# Mutating a minibinder against ribosomal protein L7/L12

The target is Pseudomonas ribosomal protein L7/L12: MHSDNPNYASENNLYAVWLDSVGPDLIAVIAAVRELTGLPFGDAKALVESAPVAIATEISKDTADWAKARLEQARAQASVRPS

The starting binder is: SIEEVKRSIRTLEEFYEELKEAYEKIKKTGSNSKAIKDVLKTIKEEMKEIKRYLRYYRAKLKAALA

Predicted starting complex, target first:
Amino acid sequence: MHSDNPNYASENNLYAVWLDSVGPDLIAVIAAVRELTGLPFGDAKALVESAPVAIATEISKDTADWAKARLEQARAQASVRPS
Amino acid sequence: SIEEVKRSIRTLEEFYEELKEAYEKIKKTGSNSKAIKDVLKTIKEEMKEIKRYLRYYRAKLKAALA
């Protein structure tokens, strides 16, 4: 059902995706984080190794949900949080 | 597991080839600007780090198959 009530257009980018735990497959998680962030390999590795850490902030709920699913495909634990 | 190690090796090899292609493409521009030199240096450092991981995972695979 489509709605014409534009109450929260400015709140679309109020979420973050967090890497809560790397899990058993470090290289797969680095690959996922690199895809999500655009960071070079070394920076993505450093970020992953600092978990629990925010991977992306100020993103839409839909983008955060997609990013969480992508991290879970790499066998990481991830969550969507308010930014 | 052996399959996870093989997957890691394959993923690392893909990262390495991607960087090597980027390195060669940028080098072909022929520019000697500081910005270009810094990017090339960063790419080489990343390739070196990946080679360290490849050495580790290849050794791990060899040990697992022995």

Every structure and binding outcome here is a computer prediction, not a measurement.

## E46D

Binder Glu46, in helix 2, rests against target Pro40. If we shorten it to aspartate, does the binder hold on any differently?

Result: Yes, it is predicted to hold on far better, and this mutant becomes the parent sequence. Asp46 hydrogen-bonds to the backbone of target Phe41 and Gly42 and touches Phe41. The shorter side chain probably places its carboxylate at the start of a target helix, where backbone NH groups need partners.

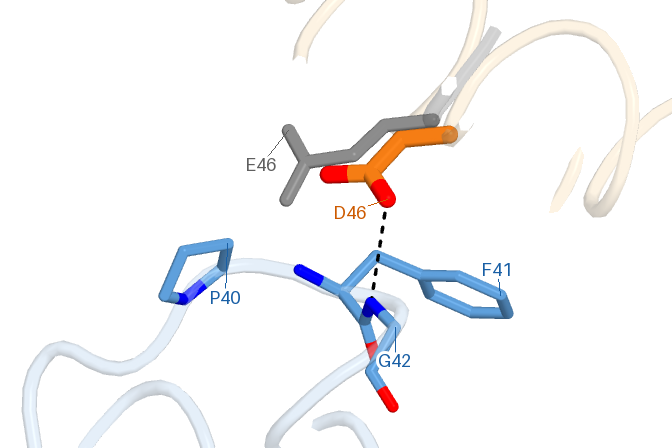
E46D beside target Pro40, Phe41 and Gly42, with the old side chain gray, the new one orange and target residues blue. The close-ups each come from a single predicted structure, whose polar contacts are dashed; the text goes by what most predictions agree on, which may be fewer bonds.

## L12Y

Binder Leu12, in helix 1, contacts target Ile27 and Phe41. Is tyrosine here an improvement over the parent sequence?

Result: No, the prediction is a large step backward. No reliable complex emerges, perhaps because the bulky ring cannot fit where leucine does.

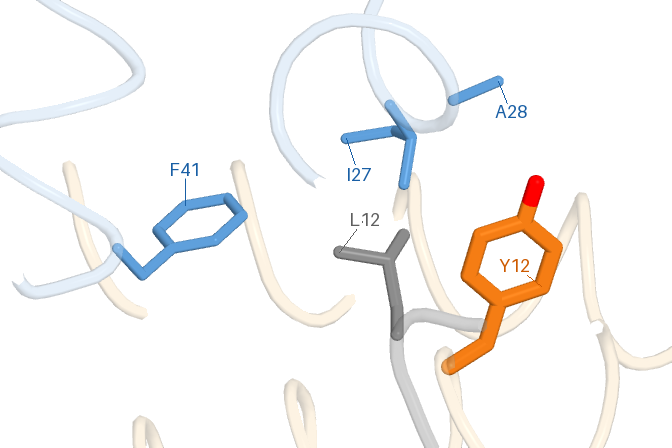
L12Y near target Ile27, Ala28 and Phe41.

## Y57F

Binder Tyr57, in helix 2, lies against target Ile27. True or false: would phenylalanine cost some binding?

Result: True, predicted binding falls. Phe57 still meets Ile27, so the contacts do not explain why losing the hydroxyl matters.

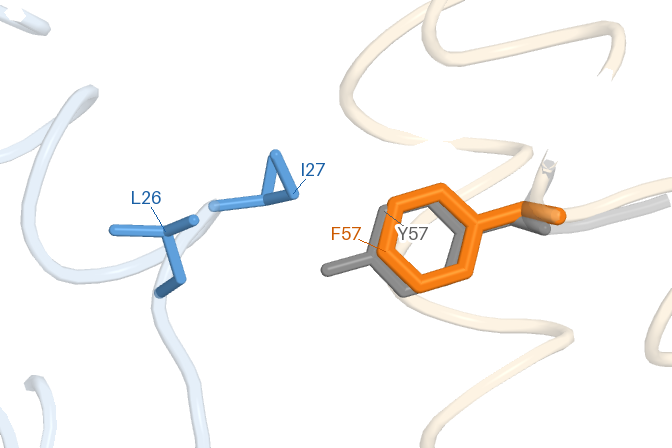
Y57F near target Leu26 and Ile27.

## S8H

Binder Ser8, in helix 1, touches target Ile27. Does swapping in histidine change the binder's grip?

Result: Yes, the modelled grip is much weaker. The mutant cannot be placed with confidence, which suggests too little room for a ring beside Ile27.

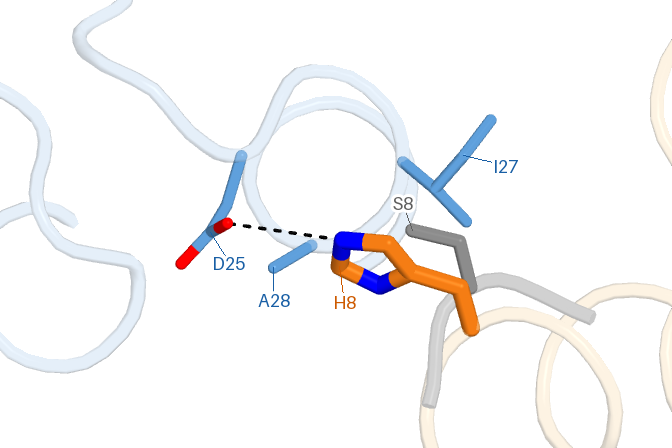
S8H near target Asp25, Ile27 and Ala28.

## E49D

Binder Glu49, in helix 2, contacts target Phe41 and forms a salt bridge with target Lys45. Does aspartate improve on it?

Result: No, it is a predicted step backward. Asp49 only grazes Phe41 and loses the salt bridge, probably for lack of reach. Binder Leu12 also loses contact with Phe41, and binder Glu4 comes near the like-charged target Asp25.

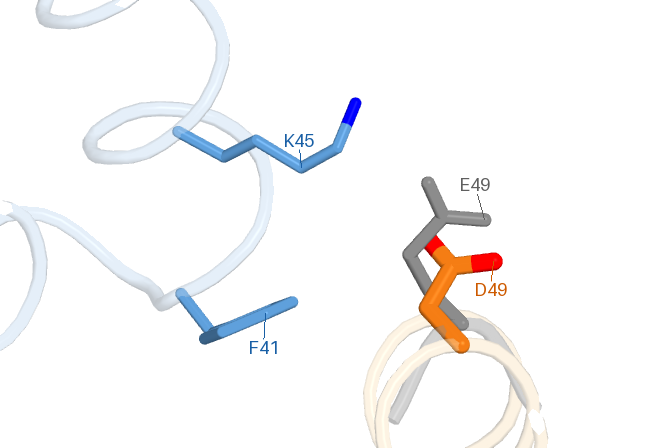
E49D near target Phe41 and Lys45.

## N32K

Binder Asn32 sits in a loop, with no lasting target contact. True or false: would lysine weaken binding?

Result: False, predicted binding is about the same, and the parent sequence stays. Lys32 makes no stable contact either, which likely explains the tolerance. Binder Glu4 approaches target Asp25 here too, without evident cost.

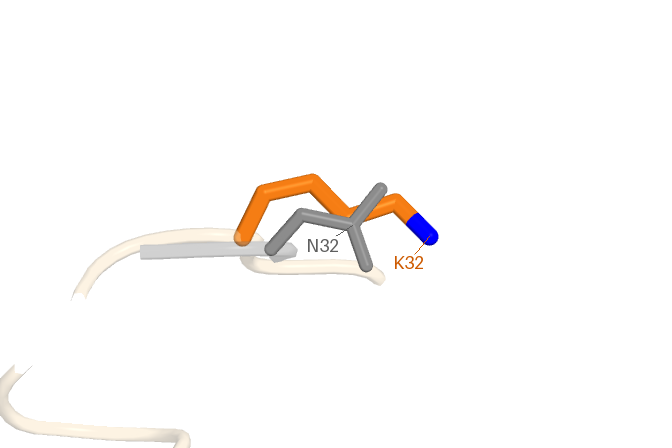
N32K, with no target residue close enough to draw.

## D46V

Binder Asp46 hydrogen-bonds to the backbone of target Phe41 and Gly42. With valine in its place, does the binder hold on differently?

Result: Yes, it is predicted to hold far less well. No dependable binding arrangement is found, plausibly because valine's side chain cannot accept hydrogen bonds.

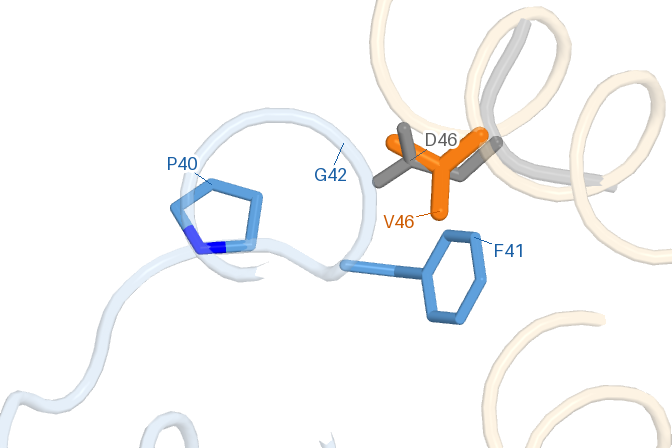
D46V laid onto the parent sequence's pose, near target Pro40, Phe41 and Gly42.

## R7E

Binder Arg7, in helix 1, forms a salt bridge with target Asp25 but lies near the positive target Arg75. Is glutamate an improvement?

Result: No, computed binding is worse. Glu7 finds no steady partner, and binder Leu12 loses contact with target Phe41. The bridge to Asp25 seems to outweigh any repulsion from Arg75.

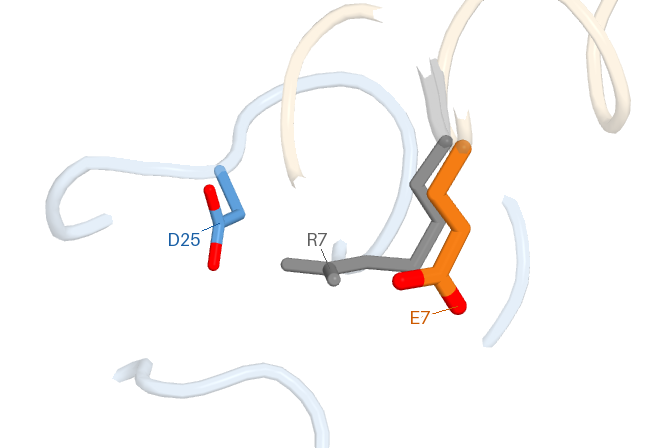
R7E near target Asp25.

## D46L

Binder Asp46 touches target Phe41 as well as bonding to the backbone there. True or false: would hydrophobic leucine cost some binding?

Result: True, and the predicted loss is large, leaving no trustworthy pose. Leucine branches like aspartate, so similar shape apparently cannot replace the carboxylate.

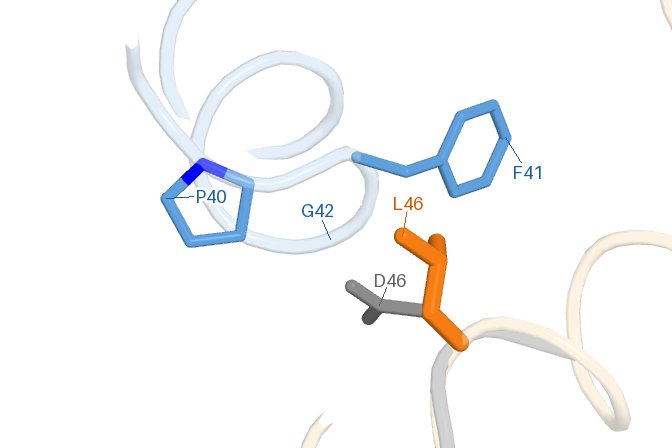
D46L laid onto the parent sequence's pose, near target Pro40, Phe41 and Gly42.

## I50G

Binder Ile50, in helix 2, presses against target Phe41. Does glycine alter the hold on the target?

Result: Yes, the predicted hold weakens sharply, and the binder's placement becomes uncertain. Glycine removes the side chain that meets Phe41 and may also loosen the helix.

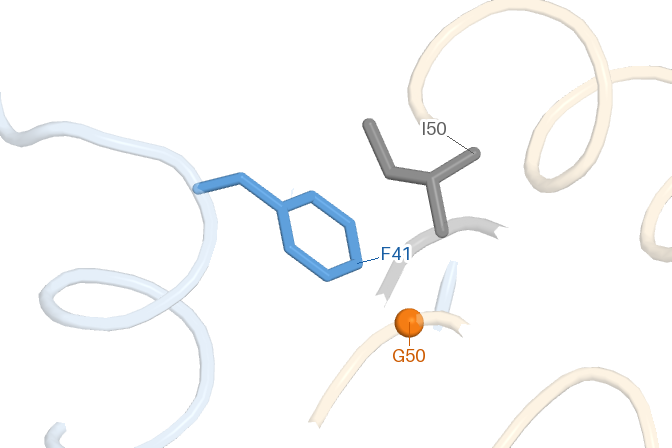
I50G near target Phe41.

## L12N

Binder Leu12 sits against the hydrophobic target residues Ile27 and Phe41. Does asparagine do better?

Result: No, it is predicted to do far worse, with no convincing complex. Asparagine is close in size but polar. Together with L12Y, this suggests that both fit and hydrophobicity matter here.

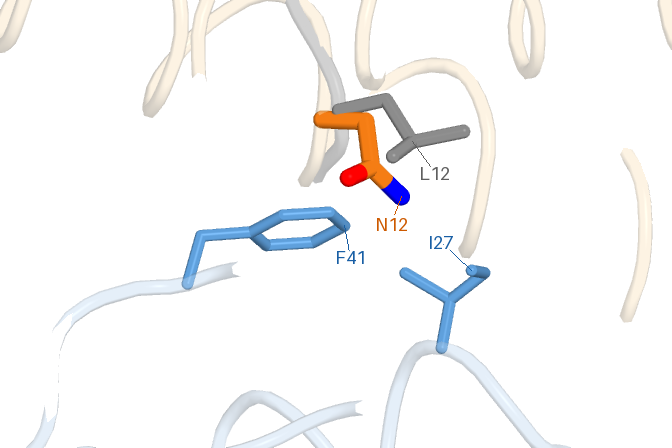
L12N laid onto the parent sequence's pose, near target Ile27 and Phe41.

## E18K

Binder Glu18, in helix 1, makes a salt bridge with target Arg34. True or false: would lysine reduce binding?

Result: True, some modelled binding is lost. Lys18 has no lasting target contact, as expected of a positive side chain facing arginine. Binder Glu4 also moves close to target Asp25.

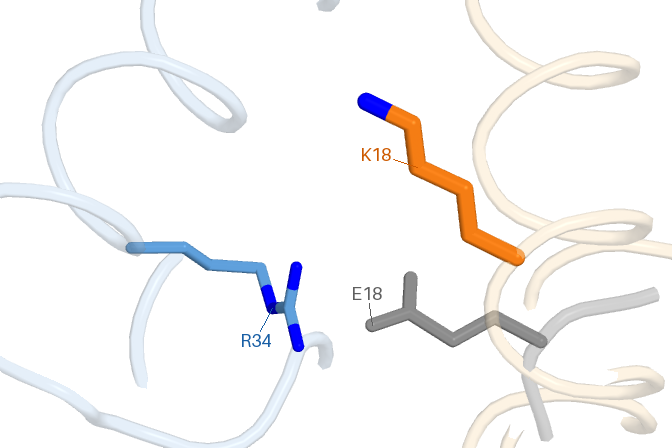
E18K near target Arg34.

## D46A

Binder Asp46 engages the target backbone at Phe41 and Gly42. If we trim it to alanine, does the grip change?

Result: Yes, the computed grip is far weaker, and no pose is reliable. Since small alanine fares like valine and leucine, missing hydrogen bonds are a likelier cause than crowding.

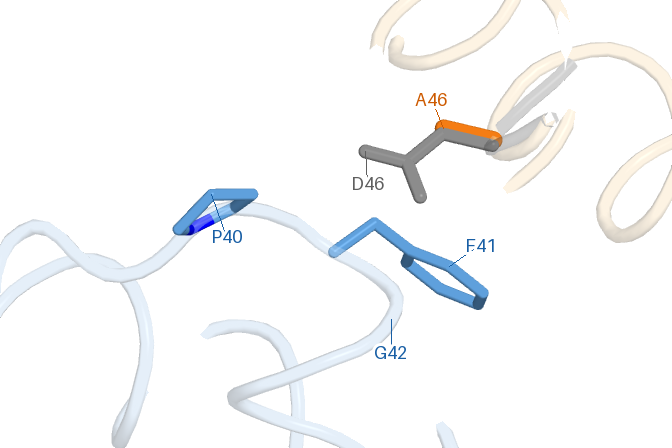
D46A laid onto the parent sequence's pose, near target Pro40, Phe41 and Gly42.

## E4T

Binder Glu4, early in helix 1, forms a salt bridge with target Arg75. Is threonine an improvement over the parent sequence?

Result: Yes, a large predicted improvement, and this mutant becomes the parent sequence. Thr4 rests against target Asp25 and hydrogen-bonds to it, while binder Tyr53 loses a contact with target Leu26. A small, neutral, polar residue may suit this patch of mixed charge because it can hydrogen-bond without repelling Asp25.

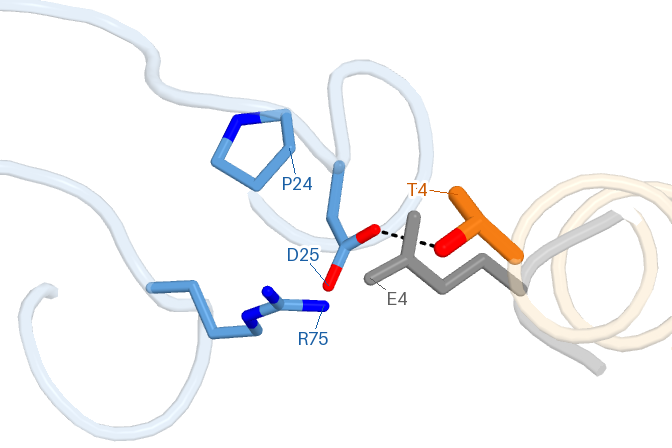
E4T near target Pro24, Asp25 and Arg75.

## Y57K

Binder Tyr57 leans on target Ile27. True or false: would lysine give up some binding?

Result: True, predicted binding drops steeply, and the complex is no longer well defined. Phenylalanine costs less here, so a ring probably covers Ile27 better than a flexible, charged chain does.

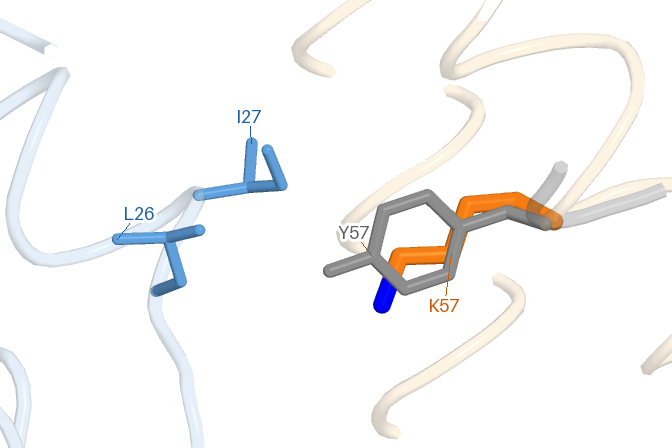
Y57K near target Leu26 and Ile27.

## Y53L

Binder Tyr53, in helix 2, contacts target Ile27, Phe41 and Lys45. If we swap in leucine, does the binder hold on any differently?

Result: Yes, it is predicted to hold on better, and the mutation joins the parent sequence. Leu53 keeps Phe41 and Lys45 but leaves Ile27. Binder Thr4 loses its hydrogen bond to target Asp25, and binder Glu49 no longer touches Phe41. Leucine may fit more comfortably, but the contacts alone do not explain the gain.

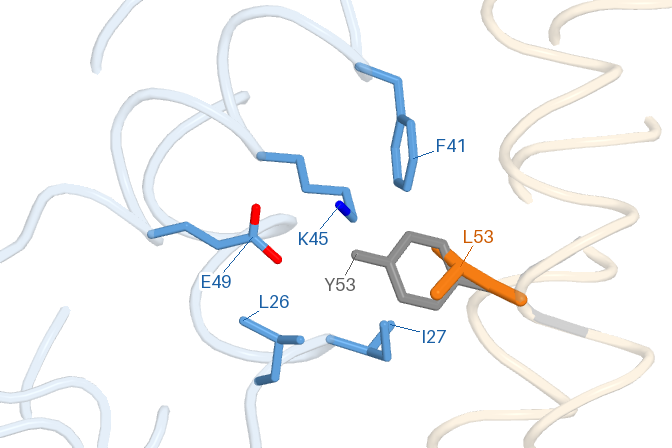
Y53L near the target's Leu26, Ile27, Phe41, Lys45 and Glu49.

## D46E

Binder Asp46 still bonds to the backbone of target Phe41 and Gly42. With binder Thr4 and Leu53 in place, is returning to glutamate an improvement?

Result: No, it is a large predicted step backward. Glu46 keeps the hydrogen bond to Phe41 but loses the one to Gly42 and the packing against Phe41. Binder Thr42 also loses contact with target Pro40. The charge is unchanged, so the extra length is the likely problem.

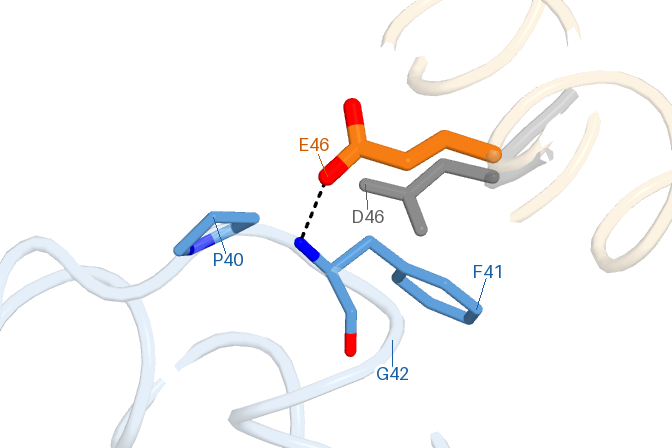
D46E near target Pro40, Phe41 and Gly42.

## E4T+E46D+Y53L

The best design carries these three mutations and is predicted to bind far better than the starting binder, with a confidently modelled interface.

Its sequence is: SIETVKRSIRTLEEFYEELKEAYEKIKKTGSNSKAIKDVLKTIKEDMKEIKRLLRYYRAKLKAALA

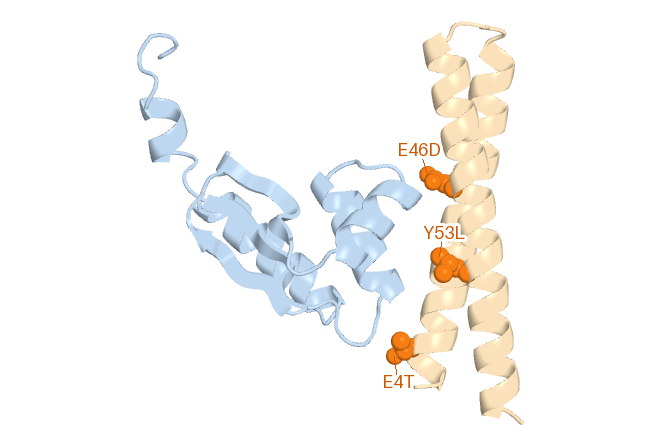
The final complex, with the target pale blue, the binder pale orange and the side chains from E4T+E46D+Y53L as orange spheres.

## What does this target want from a binder?

The predictions favor close hydrophobic cover for target Ile27 and Phe41. Binder Leu12 touches both, Ile50 and Leu53 meet Phe41, and Tyr57 and the small Ser8 meet Ile27. Binder Thr11 also touches Ile27, and binder Phe15 spans target Ala31, Arg34 and Phe41, though neither binder position is tested.

They strongly favor aspartate at binder position 46, where it bonds to the backbone of target Phe41 and Gly42. Around this core, they favor salt bridges from binder Arg7, Glu18 and Glu49 to target Asp25, Arg34 and Lys45, respectively. At binder position 4 they prefer neutral threonine, which in the final design touches target Asp25 and hydrogen-bonds to target Arg75.

On the binder, the predictions disfavor a longer or nonpolar residue at 46, a ring at 8, a bulky or polar residue at 12, glycine at 50, and phenylalanine or especially lysine at 57. They also count against reversing the charge at 7 or 18 and shortening the acid at 49.